The surface this binder covers, on a thioredoxin domain-containing protein from Myxococcota, is made mostly of loops, along with a strand edge and parts of nearby helices. It mixes hydrophobic side chains with exposed backbone and a few charges.

Target sequence: MLAASLLALPLGACGGGAESGRGAALGESTRAPDSRPLELALRRPNGAWIHLGDLRGKPVLLFLFATWDGVSQAALRPTNRFARAHGDEVHVIGVAAQPDAPQLLDPYERALQPLFPMAYDPARDVHRGASVLGELEAVPLYVMIDARGFEVDRHVGFPNTSTLENLLRRALRRGGGREDAPTRPLLGGD

Starting 64-residue minibinder: DDQYESFDEFIKENKGEEYTFSAKTKDKWHSYTIKDGKIYADYKGKTYEFDTFKEFYKFLKKIK

Modelled complex:
Amino acid sequence: MLAASLLALPLGACGGGAESGRGAALGESTRAPDSRPLELALRRPNGAWIHLGDLRGKPVLLFLFATWDGVSQAALRPTNRFARAHGDEVHVIGVAAQPDAPQLLDPYERALQPLFPMAYDPARDVHRGASVLGELEAVPLYVMIDARGFEVDRHVGFPNTSTLENLLRRALRRGGGREDAPTRPLLGGD
Amino acid sequence: DDQYESFDEFIKENKGEEYTFSAKTKDKWHSYTIKDGKIYADYKGKTYEFDTFKEFYKFLKKIK
């Protein structure tokens, strides 16, 4: 149905705008003092489990999508490009946020051959907005998690050419703070 | 804040194609159309249009 549309969508890079940061957002993007590292169990179509807790030590980019969603399908191209470029420094995982993912995700993954694993939440808490990811405003949605397991930022919708790279840079800065953060902030903030 | 900016760029720059994306009201996904630089939502027999995702989402929260 939308094959021609796929070819046009990767050209979103043509118009790409730089995202601007706001000082208030930077200063207040940290979670509340009692926040905990994200825990979530995801199931692969082949029956294997991915536990976010087992991925510490490396950032994780979650690509939340739905199999019927046109913008989600279009976003596979920039997400594949990102996974190809950065797979050594970030785990990329697609998460089908739909109740029928157990039936639909395997044929979807086989047909589209993404460069990253796809999974779903069999408890359907991601779908319901009851998971550690909270409510999803739309799909596609990207959630960047640092090496310590904390969400550092998220992005709603189709990404421009710099979107995913900027998320990764932010995660690498924050995740590095644990082992060798220079003087910057023992009291948090970075 | 800036989490919508590149989606808004995609919406504005997409002039020749029609796309659908999904957003939830309560526990149900609904599809909304992107065409000619705008988001369209059908609600109670009327079609509403929005220039940005933020305006669209504000509307969506109102009708929940």

Nothing here is measured in a lab: the structures are computed, and each outcome reflects how a prediction rates the interface.

Trial 1 makes the substitution F7→M in the binder's first helix, and the modelled interface improves. Phenylalanine lies against target V156, G157 and F158, while the more flexible methionine trades V156 for V71. The binder shifts, bringing its F10 onto target V71 and A74, although its Q3 and Y4 lose hydrogen bonds to target V156 and E137. The gain may come from this resettling as much as from methionine itself. The variant becomes the working design.

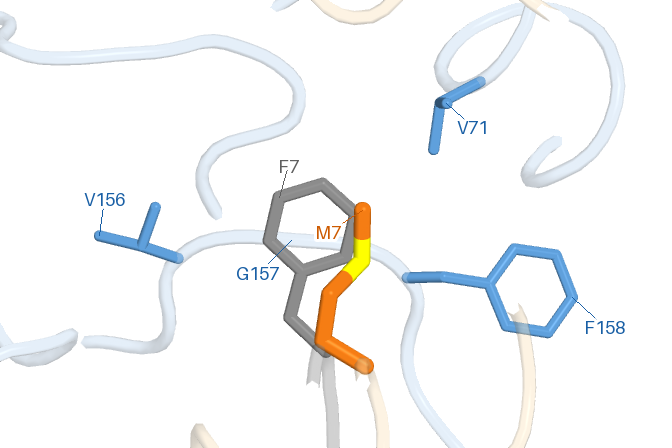
F7→M beside target V71, V156, G157 and F158, with the old side chain gray, the new one orange and target residues blue. Dashes in these pictures mark polar contacts in a single prediction; the description keeps to bonds found in a majority of the models.

Trial 2 combines F21→W and K58→D, giving a much poorer predicted binder. In the binder's first strand, F21 rests on target V71, A138 and P140. Tryptophan adds a hydrogen bond to the target's V139 backbone but loses P140, and binder K61 loses its salt bridge to target E137. Position 58, in the second helix, has no lasting target contact either way. An oversized ring is a plausible cause, but the charge reversal could also contribute.

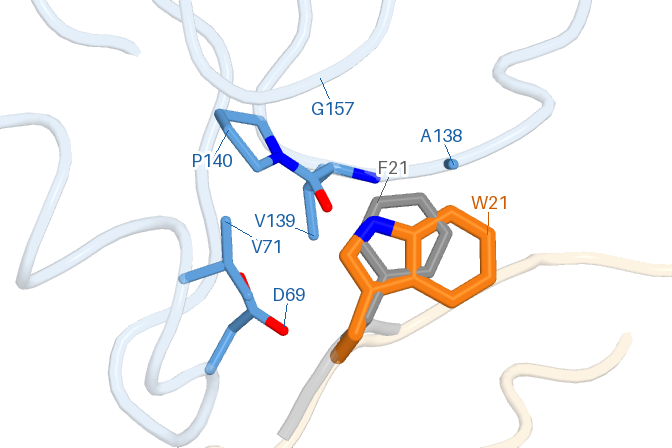
F21→W among target V71, A138, V139 and P140.

Trial 3, S6→A in the first helix, is predicted to improve binding. Serine hydrogen-bonds to target H155 and the F158 backbone, whereas alanine keeps only the packing against target P159 and N160. Lost contacts do not explain a gain, though alanine favors helices and has no hydroxyl to strip of water on binding. The working design now carries A6 and M7.

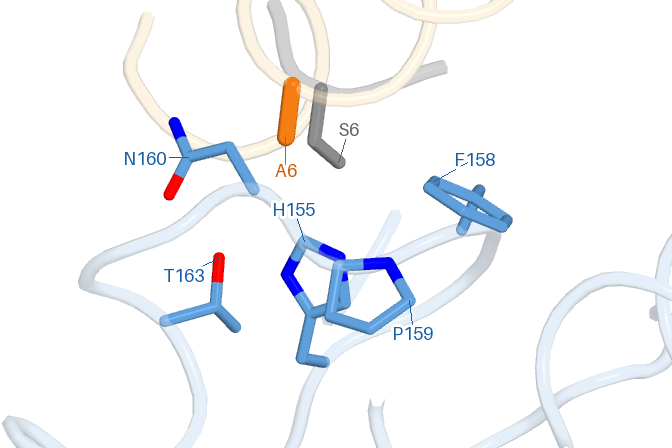
S6→A near target H155, F158, P159 and N160.

With S22→G in trial 4, the design comes out far behind in the prediction. This first-strand serine hydrogen-bonds to target W68 and D69. Glycine preserves the backbone bonds to target D69 and V139, but the side-chain interactions disappear and the binder moves. Backbone pairing alone seems insufficient, and glycine may also loosen the strand.

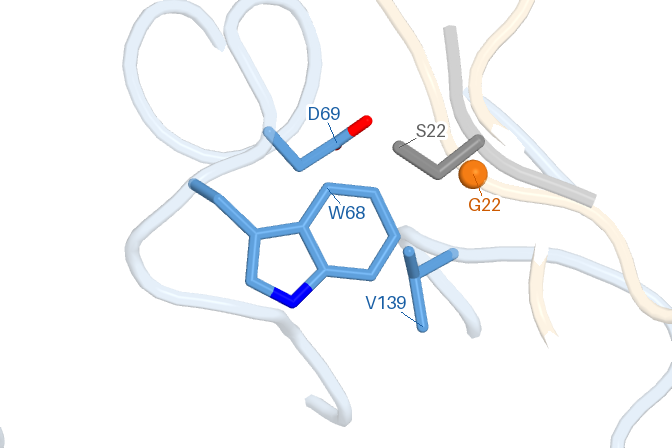
S22→G with target W68, D69 and V139.

Trial 5 pairs F10→W with Y57→L, and the predicted effect is strongly negative. Binder F10 sits on target V71, A74 and F158; tryptophan loses A74 as the pose changes. In the second helix, Y57 only grazes target E137 and A138, and leucine makes no sustained contact. The larger ring may fit poorly, but the two effects cannot be separated.

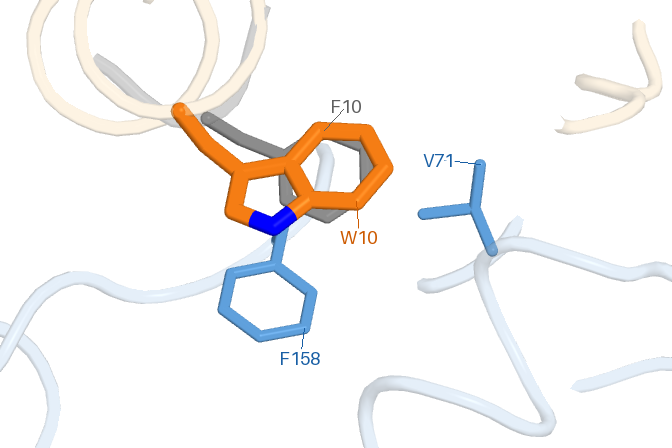
F10→W beside target V71 and F158, with the old binder superimposed on the new pose.

In trial 6, S31→E and K54→N together yield a poorer predicted binder. Serine in the second strand just brushes target W68, and glutamate packs against it, with some movement of the binder. Neither residue at binder position 54 holds a target contact. Pressing a carboxylate against an aromatic ring may be costly, though the contacts leave the cause open.

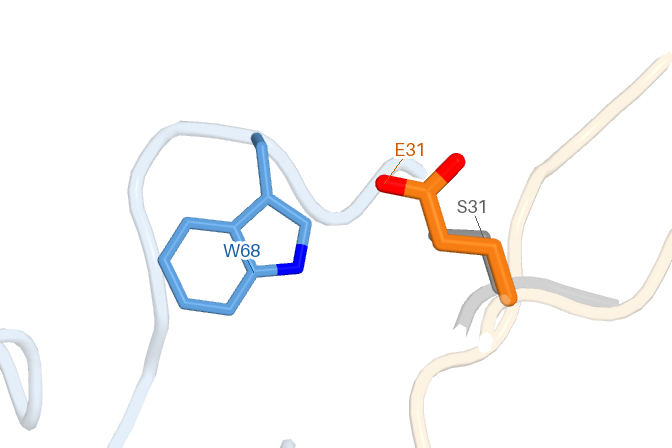
S31→E next to target W68.

Trial 7 introduces F10→K and T20→N, which are predicted to impair binding severely. The model cannot place this variant reliably, so there are no new contacts to read. Lysine puts a charge where phenylalanine covers hydrophobic target V71, A74 and F158. Asparagine replaces a strand-favoring threonine that hydrogen-bonds to the backbone of target G70 and V71. Either change could be responsible.

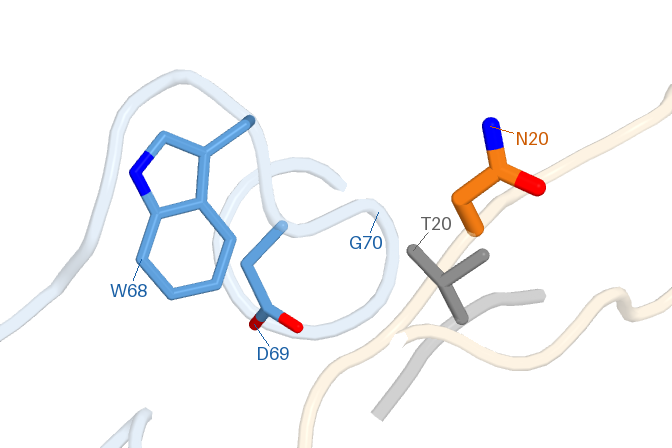
T20→N near target W68, D69 and G70.

Trial 8 tests F21→Q alone, and the modelled interface deteriorates sharply. The working design's phenylalanine packs on target V71 and A138, while the glutamine variant has no trustworthy pose. A polar amide is probably a poor replacement for a ring against these nonpolar residues.

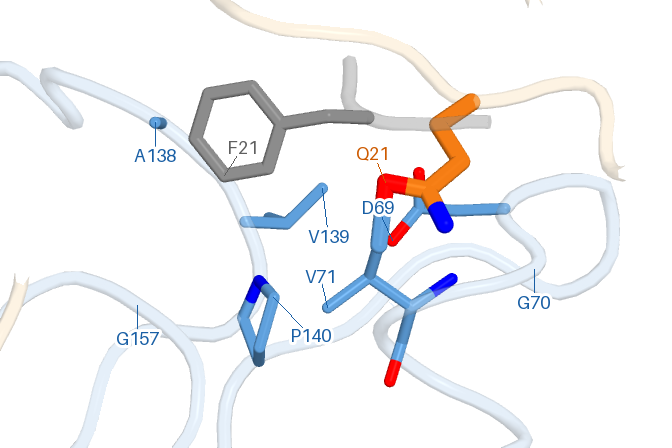
F21→Q with target V71, A138, V139 and P140.

Trial 9 takes Q3→D together with M7→F and comes out well behind in the prediction, again with no dependable placement. Binder Q3, in the N-terminal loop, only skims target H155, and M7 lies on target V71, G157 and F158. Phenylalanine at position 7 is compatible with the starting complex, so suspicion leans toward the aspartate, perhaps repelled by target E137. Neither substitution is isolated here, however.

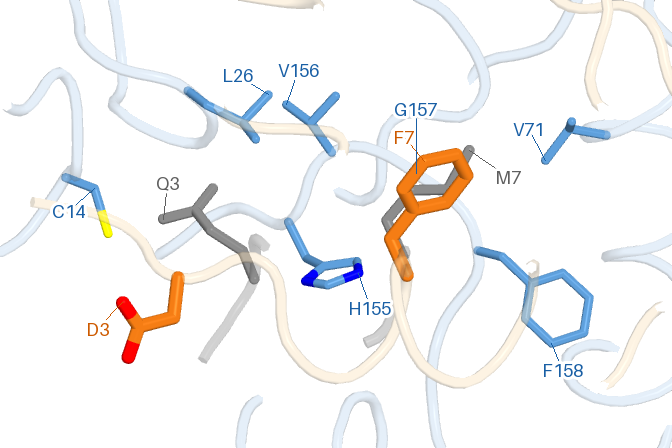
Q3→D and M7→F near target V71, H155, V156, G157 and F158, with the variant superimposed on the earlier pose.

For T20→P in trial 10, the predicted effect is heavily negative. Threonine pairs its backbone with target G70 and V71, and proline lacks the amide hydrogen that such pairing uses. The binder adopts a different pose, with proline against target V71 and its backbone bonded to target F158. Breaking the original pairing is the likely cost.

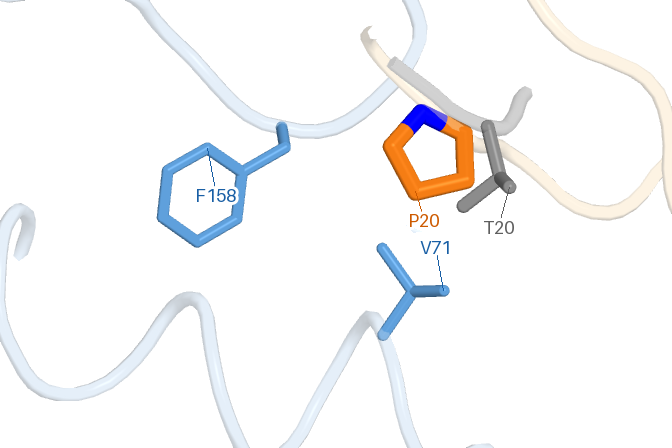
T20→P with target V71 and F158, the old binder overlaid on the new pose.

Trial 11, Y19→I plus W29→Y, produces a far poorer predicted binder. In the working design, first-strand Y19 touches target A74, and second-strand W29 packs on target W68, A138 and V139 while hydrogen-bonding to H127. No credible pose emerges for the variant. Both replacements are smaller and may leave gaps, but their shares of the loss are unknown.

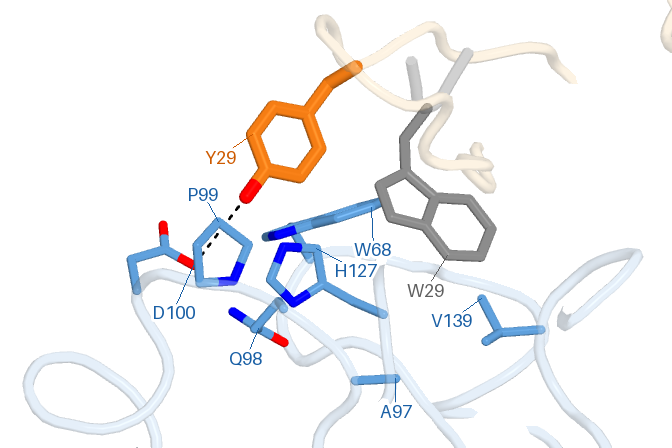
W29→Y among target W68, A97, H127 and V139.

Trial 12 reverses a charge in the second helix with K61→E, and predicted binding is essentially unchanged. Lysine has no stable target contact at this stage, and glutamate ends up near the like-charged target E137. Meanwhile, binder Q3 gains contacts with target H155 and V156. Any repulsion appears mild or offset, and the working design keeps lysine.

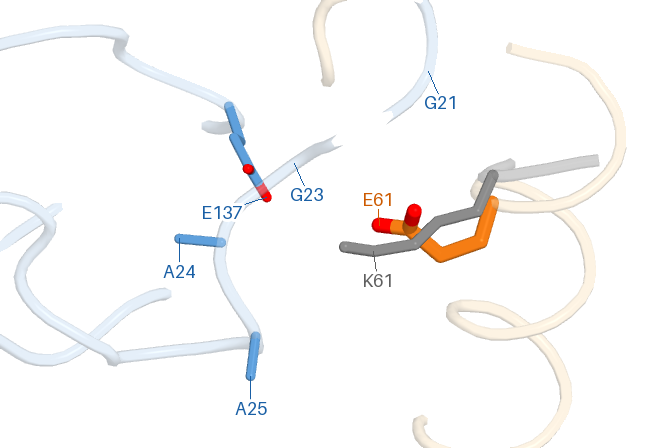
K61→E near target E137.

Trial 13 joins M7→F with W29→Y, and the modelled interface deteriorates markedly. Phenylalanine packs along target V156, G157 and F158 and forms a backbone bond to F158, while binder F10 leaves target V71 and A74 in the shifted pose. Tyrosine still meets target W68 and bonds to the L136 backbone, but it gives up tryptophan's packing on A138 and V139 and its hydrogen bond to H127. Both variants containing Y29 fare badly in the prediction, which suggests, without proving, that this site needs the larger ring.

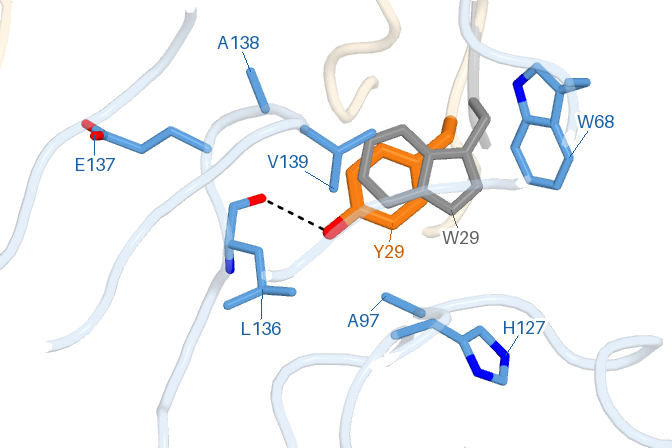
W29→Y with target W68, H127, L136, A138 and V139.

D1→V, in trial 14, leaves the prediction about where it was. Neither residue at the binder's N-terminal tip engages the target consistently, so a neutral result is unsurprising. The substitution is not kept.

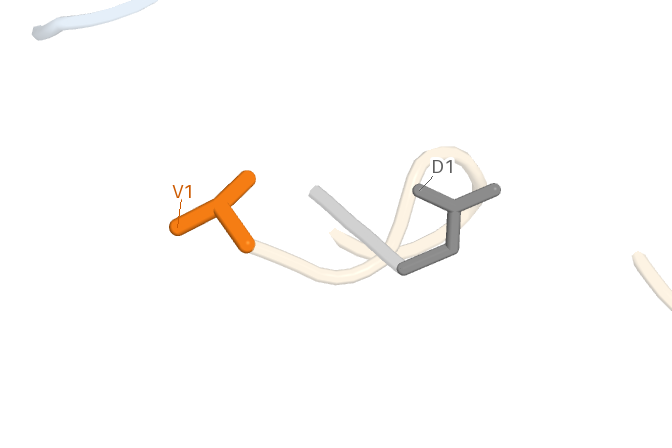
D1→V with the old binder overlaid on the new pose and no target residue close enough to draw.

Trial 15 makes A6→L, which is predicted to impair binding greatly. Alanine fits against target P159 and N160, but leucine keeps only N160. The binder shifts, and its M7 comes off target V71. Since alanine also outperforms serine in the prediction, this spot seems to suit a side chain that is both small and nonpolar.

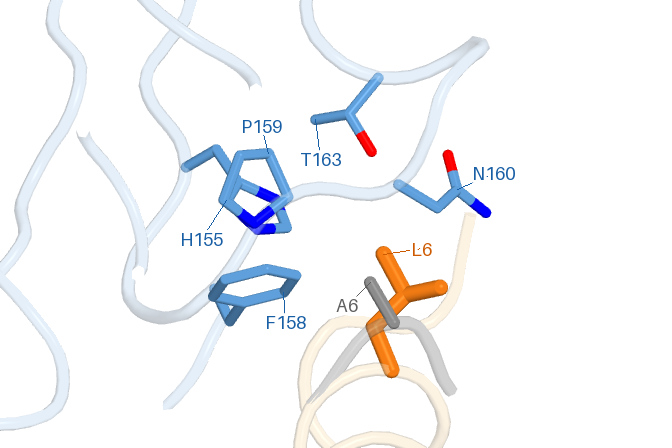
A6→L beside target F158, P159 and N160.

Trial 16 combines Q3→R with M7→F and comes out ahead in the prediction. Where glutamine hardly reaches target H155, arginine forms a salt bridge with target E137, packs on R154 despite their like charges, and makes backbone bonds to H155 and V156. Phenylalanine exchanges target V71 for V156 and bonds to the F158 backbone. As the pose adjusts, binder Y4 regains target E137, while binder F10 loses target V71 and A74. The same M7→F accompanies Q3→D in trial 9, so the contrast points to the residue at position 3, plausibly its charge. Whether arginine would help alongside methionine is untested. Both substitutions are kept.

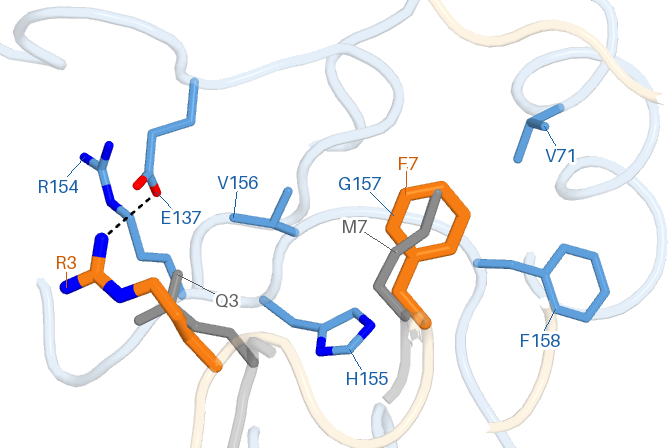
Q3→R and M7→F with target E137, R154, H155, V156 and F158, the old binder superimposed on the new pose.

This is the best design overall, a much better predicted binder than the start, with a confidently modelled interface. Because position 7 returns to phenylalanine, it differs from the start only by Q3→R and S6→A.

Final sequence: DDRYEAFDEFIKENKGEEYTFSAKTKDKWHSYTIKDGKIYADYKGKTYEFDTFKEFYKFLKKIK

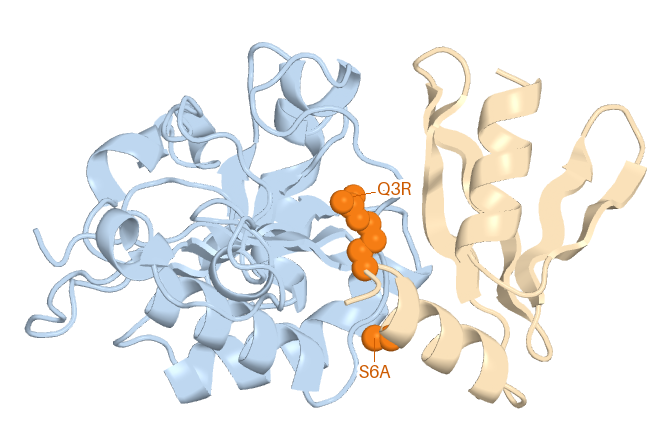
The final complex, with the target pale blue, the binder pale orange and side chains that differ from the start as orange spheres.

For this target, the predictions favor a binder strand that pairs with the exposed backbone at target D69 to V71 and V139. That strand does best with threonine at binder position 20, phenylalanine at 21 against target V71 and A138, and serine at 22 for target W68 and D69. On the neighboring strand, binder W29 appears worth keeping for its broad contact with target W68, H127 and V139.

Along the target's R154 to N160 stretch, the predictions favor alanine at binder position 6, a hydrophobic residue at 7 and, less certainly, phenylalanine at 10. Methionine or phenylalanine can serve at 7, depending on context. The best combination puts F7 with R3, which reaches target E137. Binder positions 1 and 61 tolerate the changes tried.

The clearest things to avoid, by these predictions, are bulk at binder position 6, proline at 20, a polar replacement at 21 and glycine at 22. On evidence from paired substitutions only, be wary also of an acid at 3 or 31, lysine at 10, tryptophan at 10 or 21, and a smaller ring at 29.